The starting design is a minibinder of two helices joined by a short loop, and it lies against a largely helical site on a DUF5791 family protein from Halorubellus.

Target sequence: MFHDQRHDVDGLSVDDLRAEYAQDLAAVVESHGVDAVVDATGLDRDAVERLADADLPEGLSLADAAAVLSLKDGVADPDTVVEIACDHLLLGMTTGVMDVDAVESDLAIELDAKEVQQKIERRAPMSFDEYVHIQHVIASRQR

Starting binder: SEIEILLEQIRILLELLGRFGVYYFRAGSPESKERFREDAEYIVEFIFRLYREVEEAAARERRRQ

Predicted starting complex, target first:
């Protein structure tokens, strides 16, 4: 889902990409209902209500976004969704001949190369905003 | 060197191929299985492309020697 939706971000800003992911998460919440999503994910009700409006909460983690997405039929469990998302970042770096220093140099947010590496390797948690920014950098350099 | 970079890309792609193979078997729907199969096929095709680049780079090195 996250990995297969935006491999090519040519012509999209980071904000455009974020909005498209917000629409995808909103669709999941709409189809299940806020109460069911709160019960299944354990997220704060206020956060789930914002997701239903396609408004990403500040500080939403990739793991929490994955938990919501995992409610959609045919999507893997939340931990597997996070693994897939991070492995697709590594795939894009590899096919684009990028290392974490190259990613850091193009990032608009504050992450150093070591933090980028730790998060992609899943040795540190990644926020959803960090995921969107990193994905955008990787996809943008492949064109 | 050019060859060393290509071989490192191949090594990483082989590791990812194994991981996407696991994702295929863990997938909960035919649609997800198909997506992971497509990812694995892309990785395999990329590896063959890199292998041909290694052969071409090696041929260039032999012509210089």
């Amino acid at each position: 889902m996250f990995h297969d939706q935006r491999h090519d971000v040519d012509g999209l800003s980071v904000d455009d990409l974020r909005a498209e992911y917000a629409q995808d998460l909103a669709a999941v919440v709409e189809s299940h209902g806020v109460d069911a999503v709160v019960d299944a994910t354990g997220l704060d009700r206020d956060a789930v209500e914002r997701l239903a409006d396609a408004d990403l909460p500040e500080g939403l983690s990739l793991a929490d976004a994955a938990a919501v997405l995992s409610l959609k039929d045919g999507v893997a469990d939340p931990d597997t969704v996070v693994e897939i998302a991070c492995d697709h970042l590594l795939l894009g770096m590899t096919t684009g001949v990028m290392d974490v220093d190259a990613v850091e140099s193009d990032l608009a947010i504050e992450l150093d190369a070591k933090e980028v590496q730790q998060k992609i390797e899943r040795r540190a948690p990644m926020s959803f905003d960090e995921y969107v920014h990193i994905q955008h950098v990787i996809a943008s350099r492949q064109r | 060197s050019e060859i060393e970079i290509l071989l490192e890309q191949i090594r990483i792609l082989l590791e990812l191929l194994g991981r996407f193979g696991v994702y295929y078997f863990r997938a909960g729907s035919p649609e997800s299985k198909e997506r992971f199969r497509e990812d694995a096929e892309y990785i395999v095709e990329f590896i063959f492309r890199l292998y041909r680049e290694v052969e071409e780079a090696a041929a260039r090195e032999r012509r210089r020697q």

On the binder's first helix, Ile12, Leu13 and Leu16 cover the target's Leu90, Leu91 and Thr94, while Arg19, Phe20 and Tyr23 gather around the target's Asp87. The second helix runs from the target's Asp4 and Gly74, past His88, to Thr95.

All structures and binding effects here are computed, not measured. Each mutant carries swaps in the binder and is compared with the parent, the best design so far.

## Mutant 1: L16H/Y23V

L16H/Y23V is flagged as probably binding far more loosely than the parent. The binder's Leu16 touches the target's Asp87, Leu90 and Leu91; histidine keeps only the leucines. Valine at 23 still meets the target's Ile84 but cannot make tyrosine's hydrogen bond to Asp87. Both swaps thus release Asp87, a plausible source of the loss.

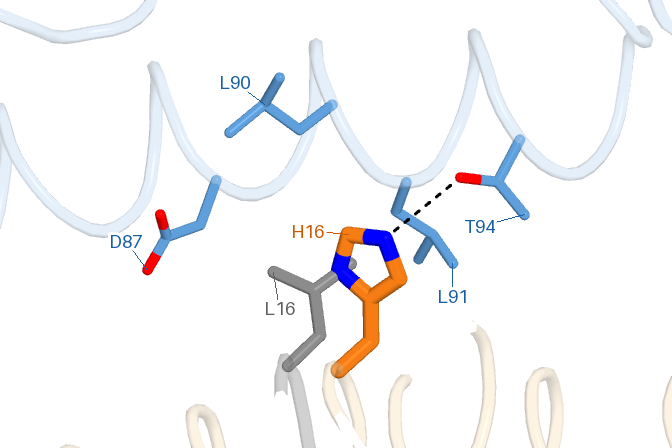
L16H near the target's Asp87, Leu90, Leu91 and Thr94, with the old side chain gray, the new one orange and target residues blue. Only one of the repeated predictions is pictured each time, with dashes for its possible hydrogen bonds; some don't hold up in repeat predictions, and the text doesn't count them.

## Mutant 2: R19V/R35K/D39R/F46L

For this mutant, predicted affinity declines steeply, and no reliable placement emerges. In the parent, the binder's Arg19 and Arg35 form salt bridges with the target's Asp87 and Asp4, Asp39 hydrogen-bonds to the target's His88, and Phe46 rests against its Thr95. Removing one charge and reversing another could be responsible, but no swap is isolated.

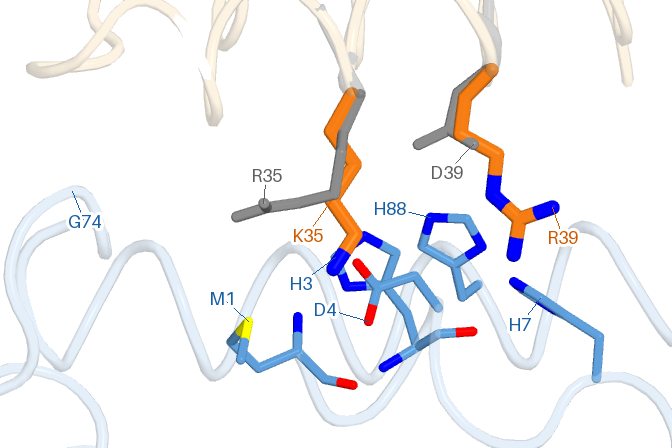
D39R and R35K, laid onto the parent's pose, near the target's Asp4 and His88.

## Mutant 3: Y23Q/S29A

Against the target, Y23Q/S29A makes for a worse predicted binder. The pose shifts, and neither new residue holds a contact. The binder's Ser29 only grazes the target's Gly74 in the parent, so the likelier cost is Tyr23, whose ring covers the target's Ile84 while its hydroxyl bonds to Asp87.

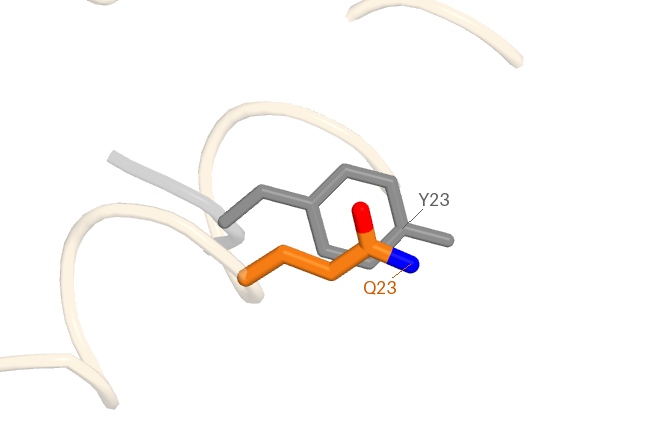
Y23Q, with the old binder laid onto the new pose and no target residue close enough to draw.

## Mutant 4: Q9R/F46N

With Q9R/F46N in place, the target is predicted to be engaged better than by the parent. Arginine at 9 gives up glutamine's hydrogen bond to the backbone of the target's Thr94, but its longer chain touches both Thr94 and Val97. Asparagine at 46 stays against the target's Thr95, which gains a hydrogen bond from the binder's Tyr42. Either swap could be helping, and this mutant becomes the parent.

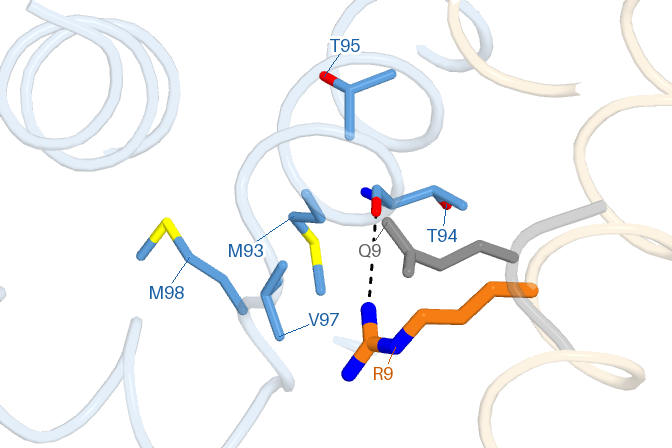
Q9R beside the target's Thr94, Thr95 and Val97.

## Mutant 5: I12W/Y23R

With I12W/Y23R, the binder appears in the model to bind much less tightly. Tryptophan at 12 meets the same target residues as isoleucine, Leu90 and Thr94. Arginine at 23 even makes salt bridges with the target's Glu83 and Asp87, so the contacts offer no clear explanation. Perhaps tryptophan is too bulky, or ion pairs cannot replace a well-seated ring.

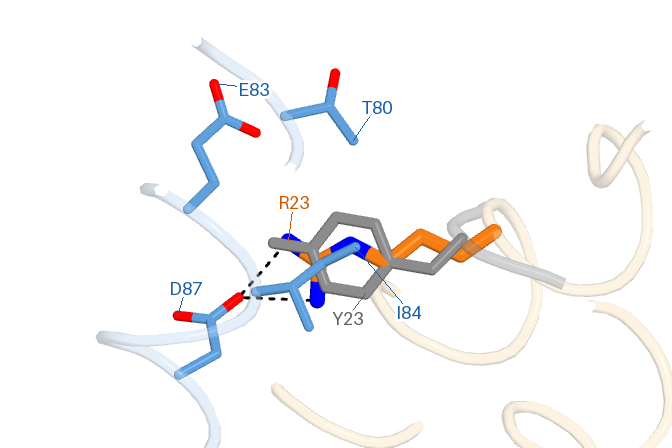
Y23R among the target's Thr80, Glu83, Ile84 and Asp87.

## Mutant 6: R19F/R35H

Swapping in R19F/R35H is expected to leave a much weaker binder. Phenylalanine at 19 only brushes the target's Asp87, and histidine at 35 loses hold of the target's Asp4. Each arginine's salt bridge disappears, probably leaving these acidic groups poorly partnered.

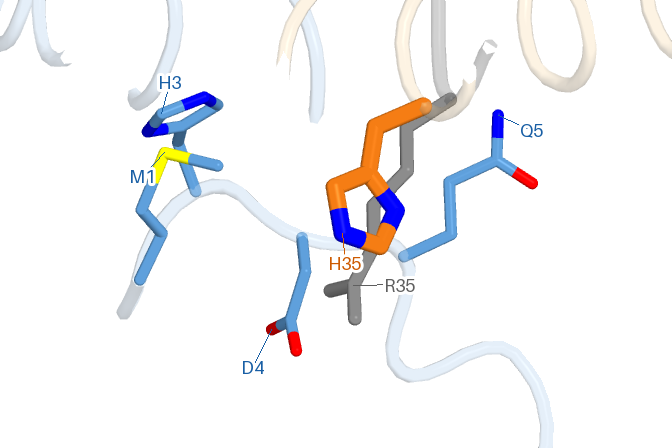
R35H near the target's His3, Asp4 and Gln5.

## Mutant 7: L13Q/Y23K/G28L/R49T

This combination is flagged as probably far looser than the parent, and the model cannot settle on a complex. The binder's Gly28 and Arg49 are marginal to the parent's interface. Suspicion therefore falls on Leu13, which lies against the target's Thr94, and on Tyr23, both replaced by flexible polar chains.

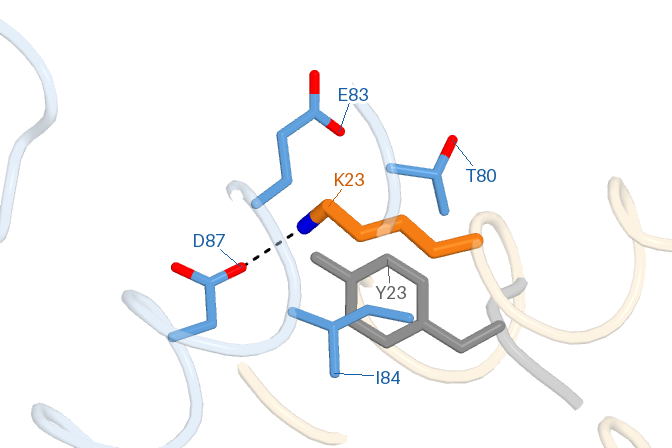
Y23K with the target's Thr80, Glu83, Ile84 and Asp87.

## Mutant 8: I12H/S29Y

For I12H/S29Y, computed affinity falls sharply, with no trustworthy pose. The binder's Ile12 offers a nonpolar surface to the target's Leu90 and Thr94, which polar histidine may suit poorly. Tyrosine at 29 could also crowd the loop near the target's Gly74.

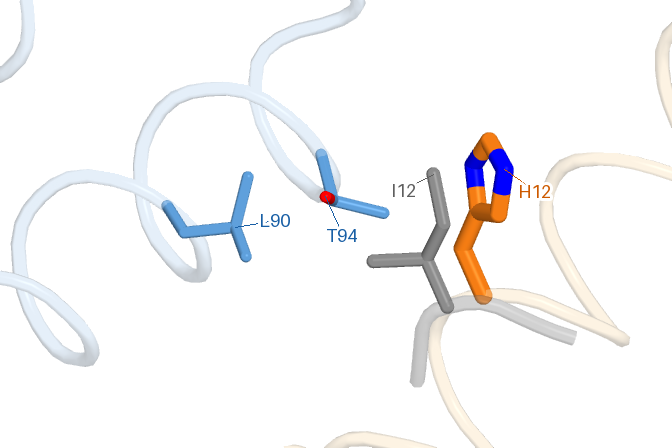
I12H beside the target's Leu90 and Thr94.

## Mutant 9: R26A/R35K

R26A/R35K makes for an essentially unchanged binder in the prediction. The binder's Arg26 only skims the target's Thr80 and Glu83, so alanine has little to lose. Lysine at 35 drops a hydrogen bond to the backbone of the target's Asp4 but preserves the salt bridge. The parent stays.

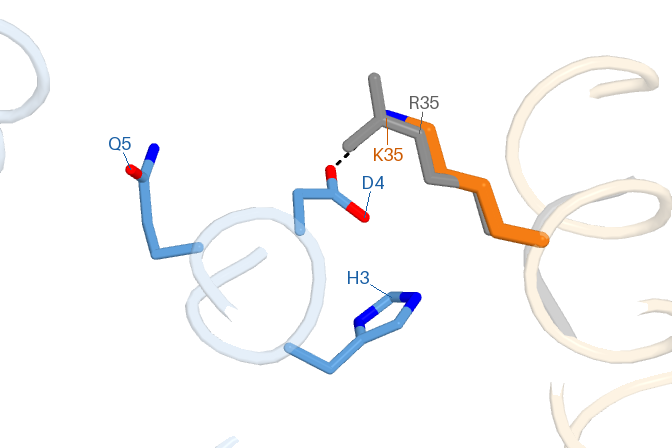
R35K facing the target's Asp4.

## Mutant 10: I5E/R35N/F36M/A59I

With these swaps in place, modelled engagement is better than the parent's. Positions 5 and 59 make no lasting target contact. Asparagine at 35 trades the salt bridge for a hydrogen bond to the target's Asp4, while methionine at 36 keeps the target's His3 but leaves Met1 and Ile84. The binder's Arg26 and Ser29 settle against the target's Thr80 and Gly74, yet its Asp39 loses the bond to the target's His88.

These mixed changes do not explain the gain, though they suggest that position 35 needs no charge. This mutant is the new parent.

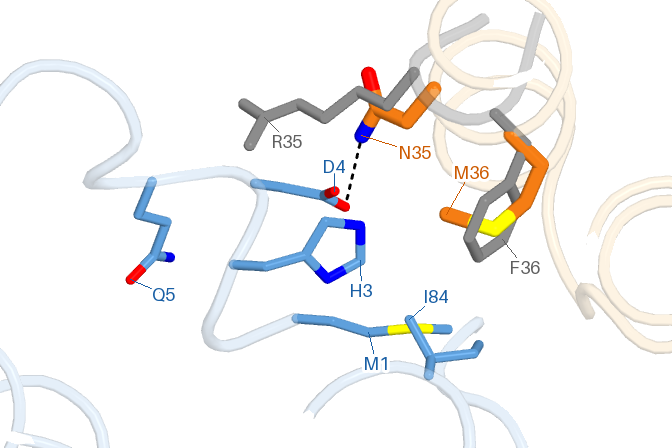
R35N and F36M near the target's Met1, His3, Asp4 and Ile84.

## Mutant 11: L13Y/R19K/F20R/Y42Q

With these swaps, the binder appears in the model to hold the target far less tightly. Tyrosine at 13 adds hydrogen bonds to the target's Thr95, but glutamine at 42 abandons Tyr42's contacts with that threonine and Leu91. Arginine at 20 hardly touches the target. Lysine at 19 loses the salt bridge to the target's Asp87 while remaining near its like-charged Arg122, so keeping a charge need not keep an interaction.

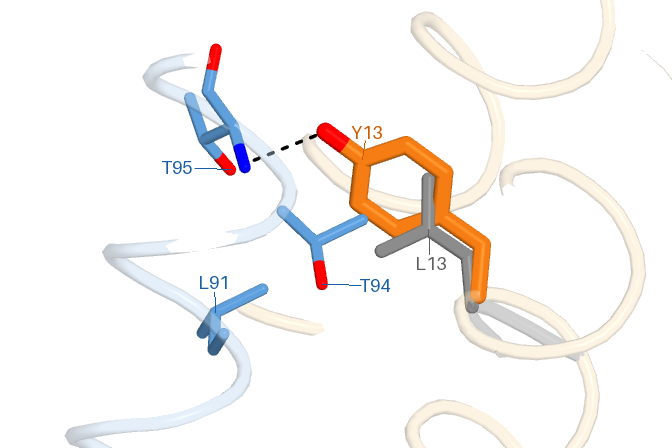
L13Y beside the target's Leu91, Thr94 and Thr95.

## Mutant 12: R19T/F20L

Swapping in R19T/F20L should, by the prediction, leave a far weaker binder. The binder's Arg19 and Phe20 both lie against the target's Asp87; threonine scarcely reaches it and leucine loses contact. The binder's Asp39 regains its bond to the target's His88, apparently too little compensation.

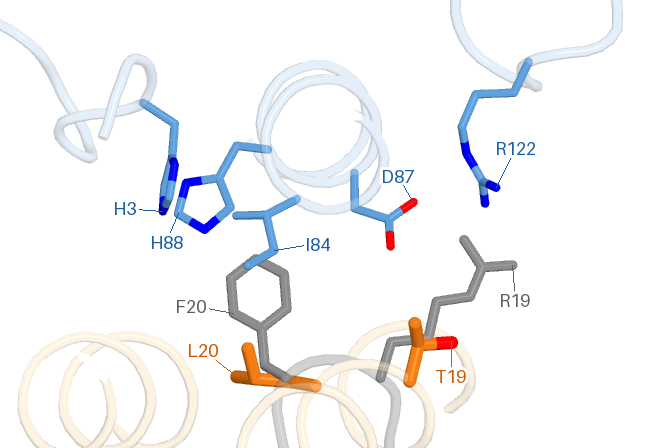
R19T and F20L near the target's Asp87, His88 and Arg122.

## Mutant 13: L13F/R19M/Y42T/I43F

This mutant is flagged as probably much looser than the parent, with no dependable pose. Methionine cannot form Arg19's salt bridge to the target's Asp87. The other swaps reshape the surface fitting the target's Leu91, Thr94 and Thr95, enlarging positions 13 and 43 and shrinking 42. Any of these could contribute.

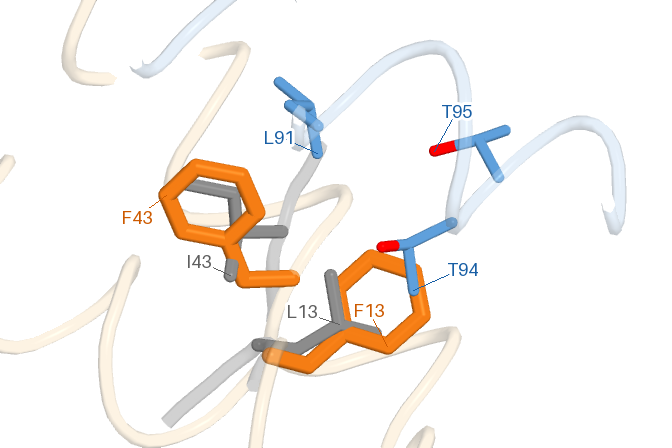
L13F and I43F with the target's Leu91, Thr94 and Thr95.

## Mutant 14: S29Q/N46Y

For S29Q/N46Y, predicted affinity declines greatly. The binder adopts another pose, losing Ser29's contact with the target's Gly74 and Asn46's with its Thr95. Both replacements are larger, but the parent of mutant 4 accommodated phenylalanine at 46, so crowding at the loop may be the better guess.

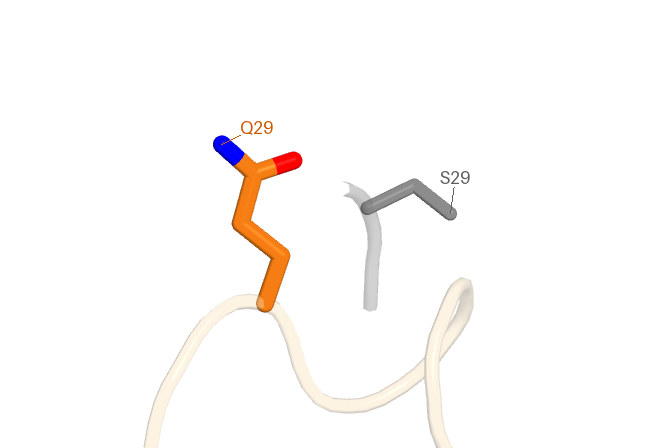
S29Q, with the old binder laid onto the new pose and no target residue within drawing range.

## Mutant 15: S32F/Y51K

Against the target, S32F/Y51K makes for a better predicted binder. Ser32 hydrogen-bonds to the backbone of the target's Gly74; phenylalanine instead nestles against the target's His3, Val75 and Ile84. The binder's Gly28 and Ser29 also gain backbone hydrogen bonds with the target's Val75 and Gly74. Position 51 stays out of the interface, so the new ring is the likelier cause, though it is not tested alone. Both swaps pass into the parent.

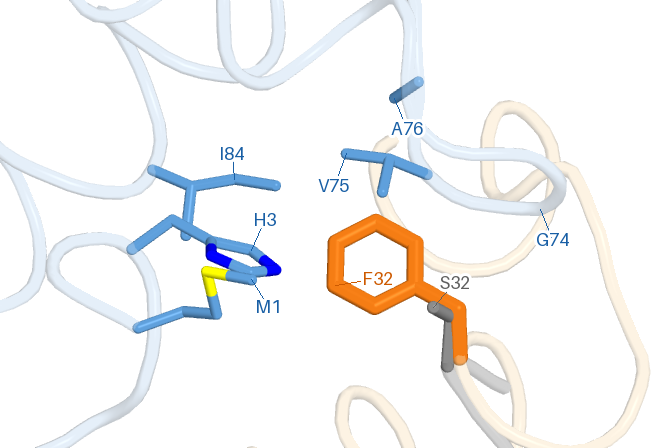
S32F among the target's His3, Gly74, Val75 and Ile84.

## Mutant 16: E38A/R49M

With E38A/R49M in place, the target is predicted to be engaged about as well as by the parent. The binder's Glu38 has no stable target contact, and Arg49 merely grazes the target's Thr95. Neither replacement makes a lasting contact, and the parent is kept.

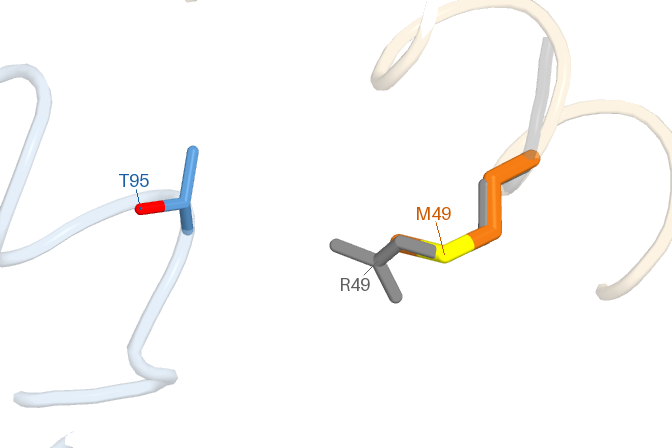
R49M near the target's Thr95.

## Mutant 17: R26Q/G28A

With R26Q/G28A, the binder appears in the model to bind about as tightly. Yet the binder's Arg26 loses its hydrogen bond to the target's Thr80 and its salt bridge to Glu83, and the loop's backbone bonds to the target disappear. The contacts do not explain the tie; exposed polar bonds may add little because water competes for them. The parent is unchanged.

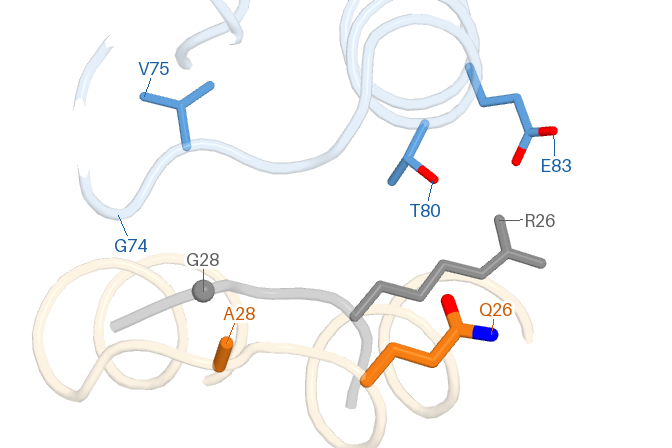
R26Q and G28A near the target's Gly74, Val75, Thr80 and Glu83.

## Mutant 18: L16I/I43L

Swapping in L16I/I43L is expected to leave a much weaker binder. Leucine at 43 still touches the target's Leu91. Isoleucine at 16 keeps the target's Leu90 and Leu91 but loses Asp87, as does the binder's Phe20. These isomers differ only in branching, which suggests that exact shape matters here.

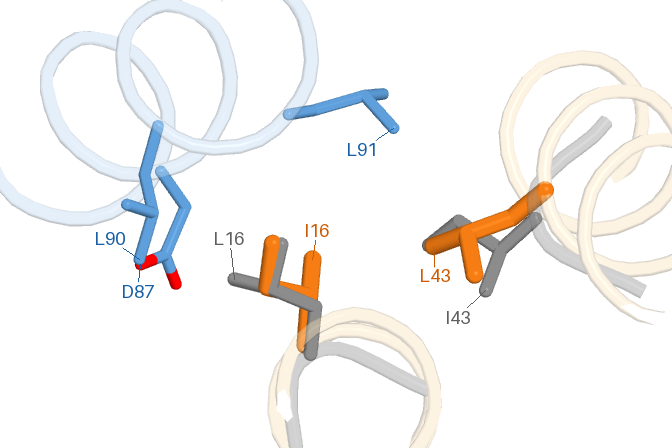
L16I and I43L against the target's Asp87, Leu90 and Leu91.

## What the target asks of a binder

The best design is mutant 15, carrying I5E/Q9R/S32F/R35N/F36M/F46N/Y51K/A59I. It is predicted to bind far better than the start, with a confidently modelled interface.

Final binder: SEIEELLERIRILLELLGRFGVYYFRAGSPEFKENMREDAEYIVENIFRLKREVEEAAIRERRRQ

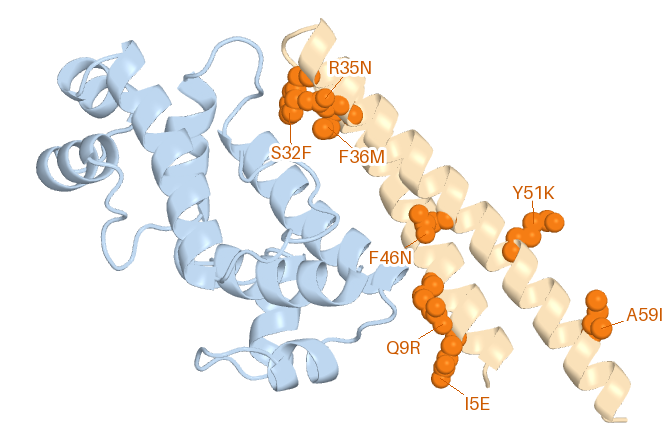
The final complex, target pale blue and binder pale orange, with side chains that differ from the start as orange spheres.

The predictions favor surrounding the target's Asp87 with the binder's Leu16, Arg19, Phe20 and Tyr23: a fitted leucine, a salt-bridging arginine, an aromatic ring and a hydrogen-bonding tyrosine. They also favor nonpolar Ile12, Leu13 and Ile43 over the target's Leu90, Leu91 and Thr94, with Tyr42 bonding to the target's Thr95. Toward the ends of the interface, they favor long Arg9 reaching the target's Val97, compact Asn46 by its Thr95, and aromatic Phe32 against its His3, Val75 and Ile84.

Binder positions 26, 35, 38 and 49 look tolerant of some change. The predictions disfavor replacing Arg19, Tyr23 or the small loop residue Ser29, and altering the shape of the nonpolar core. Since every mutant combines swaps, each single-position preference remains an inference.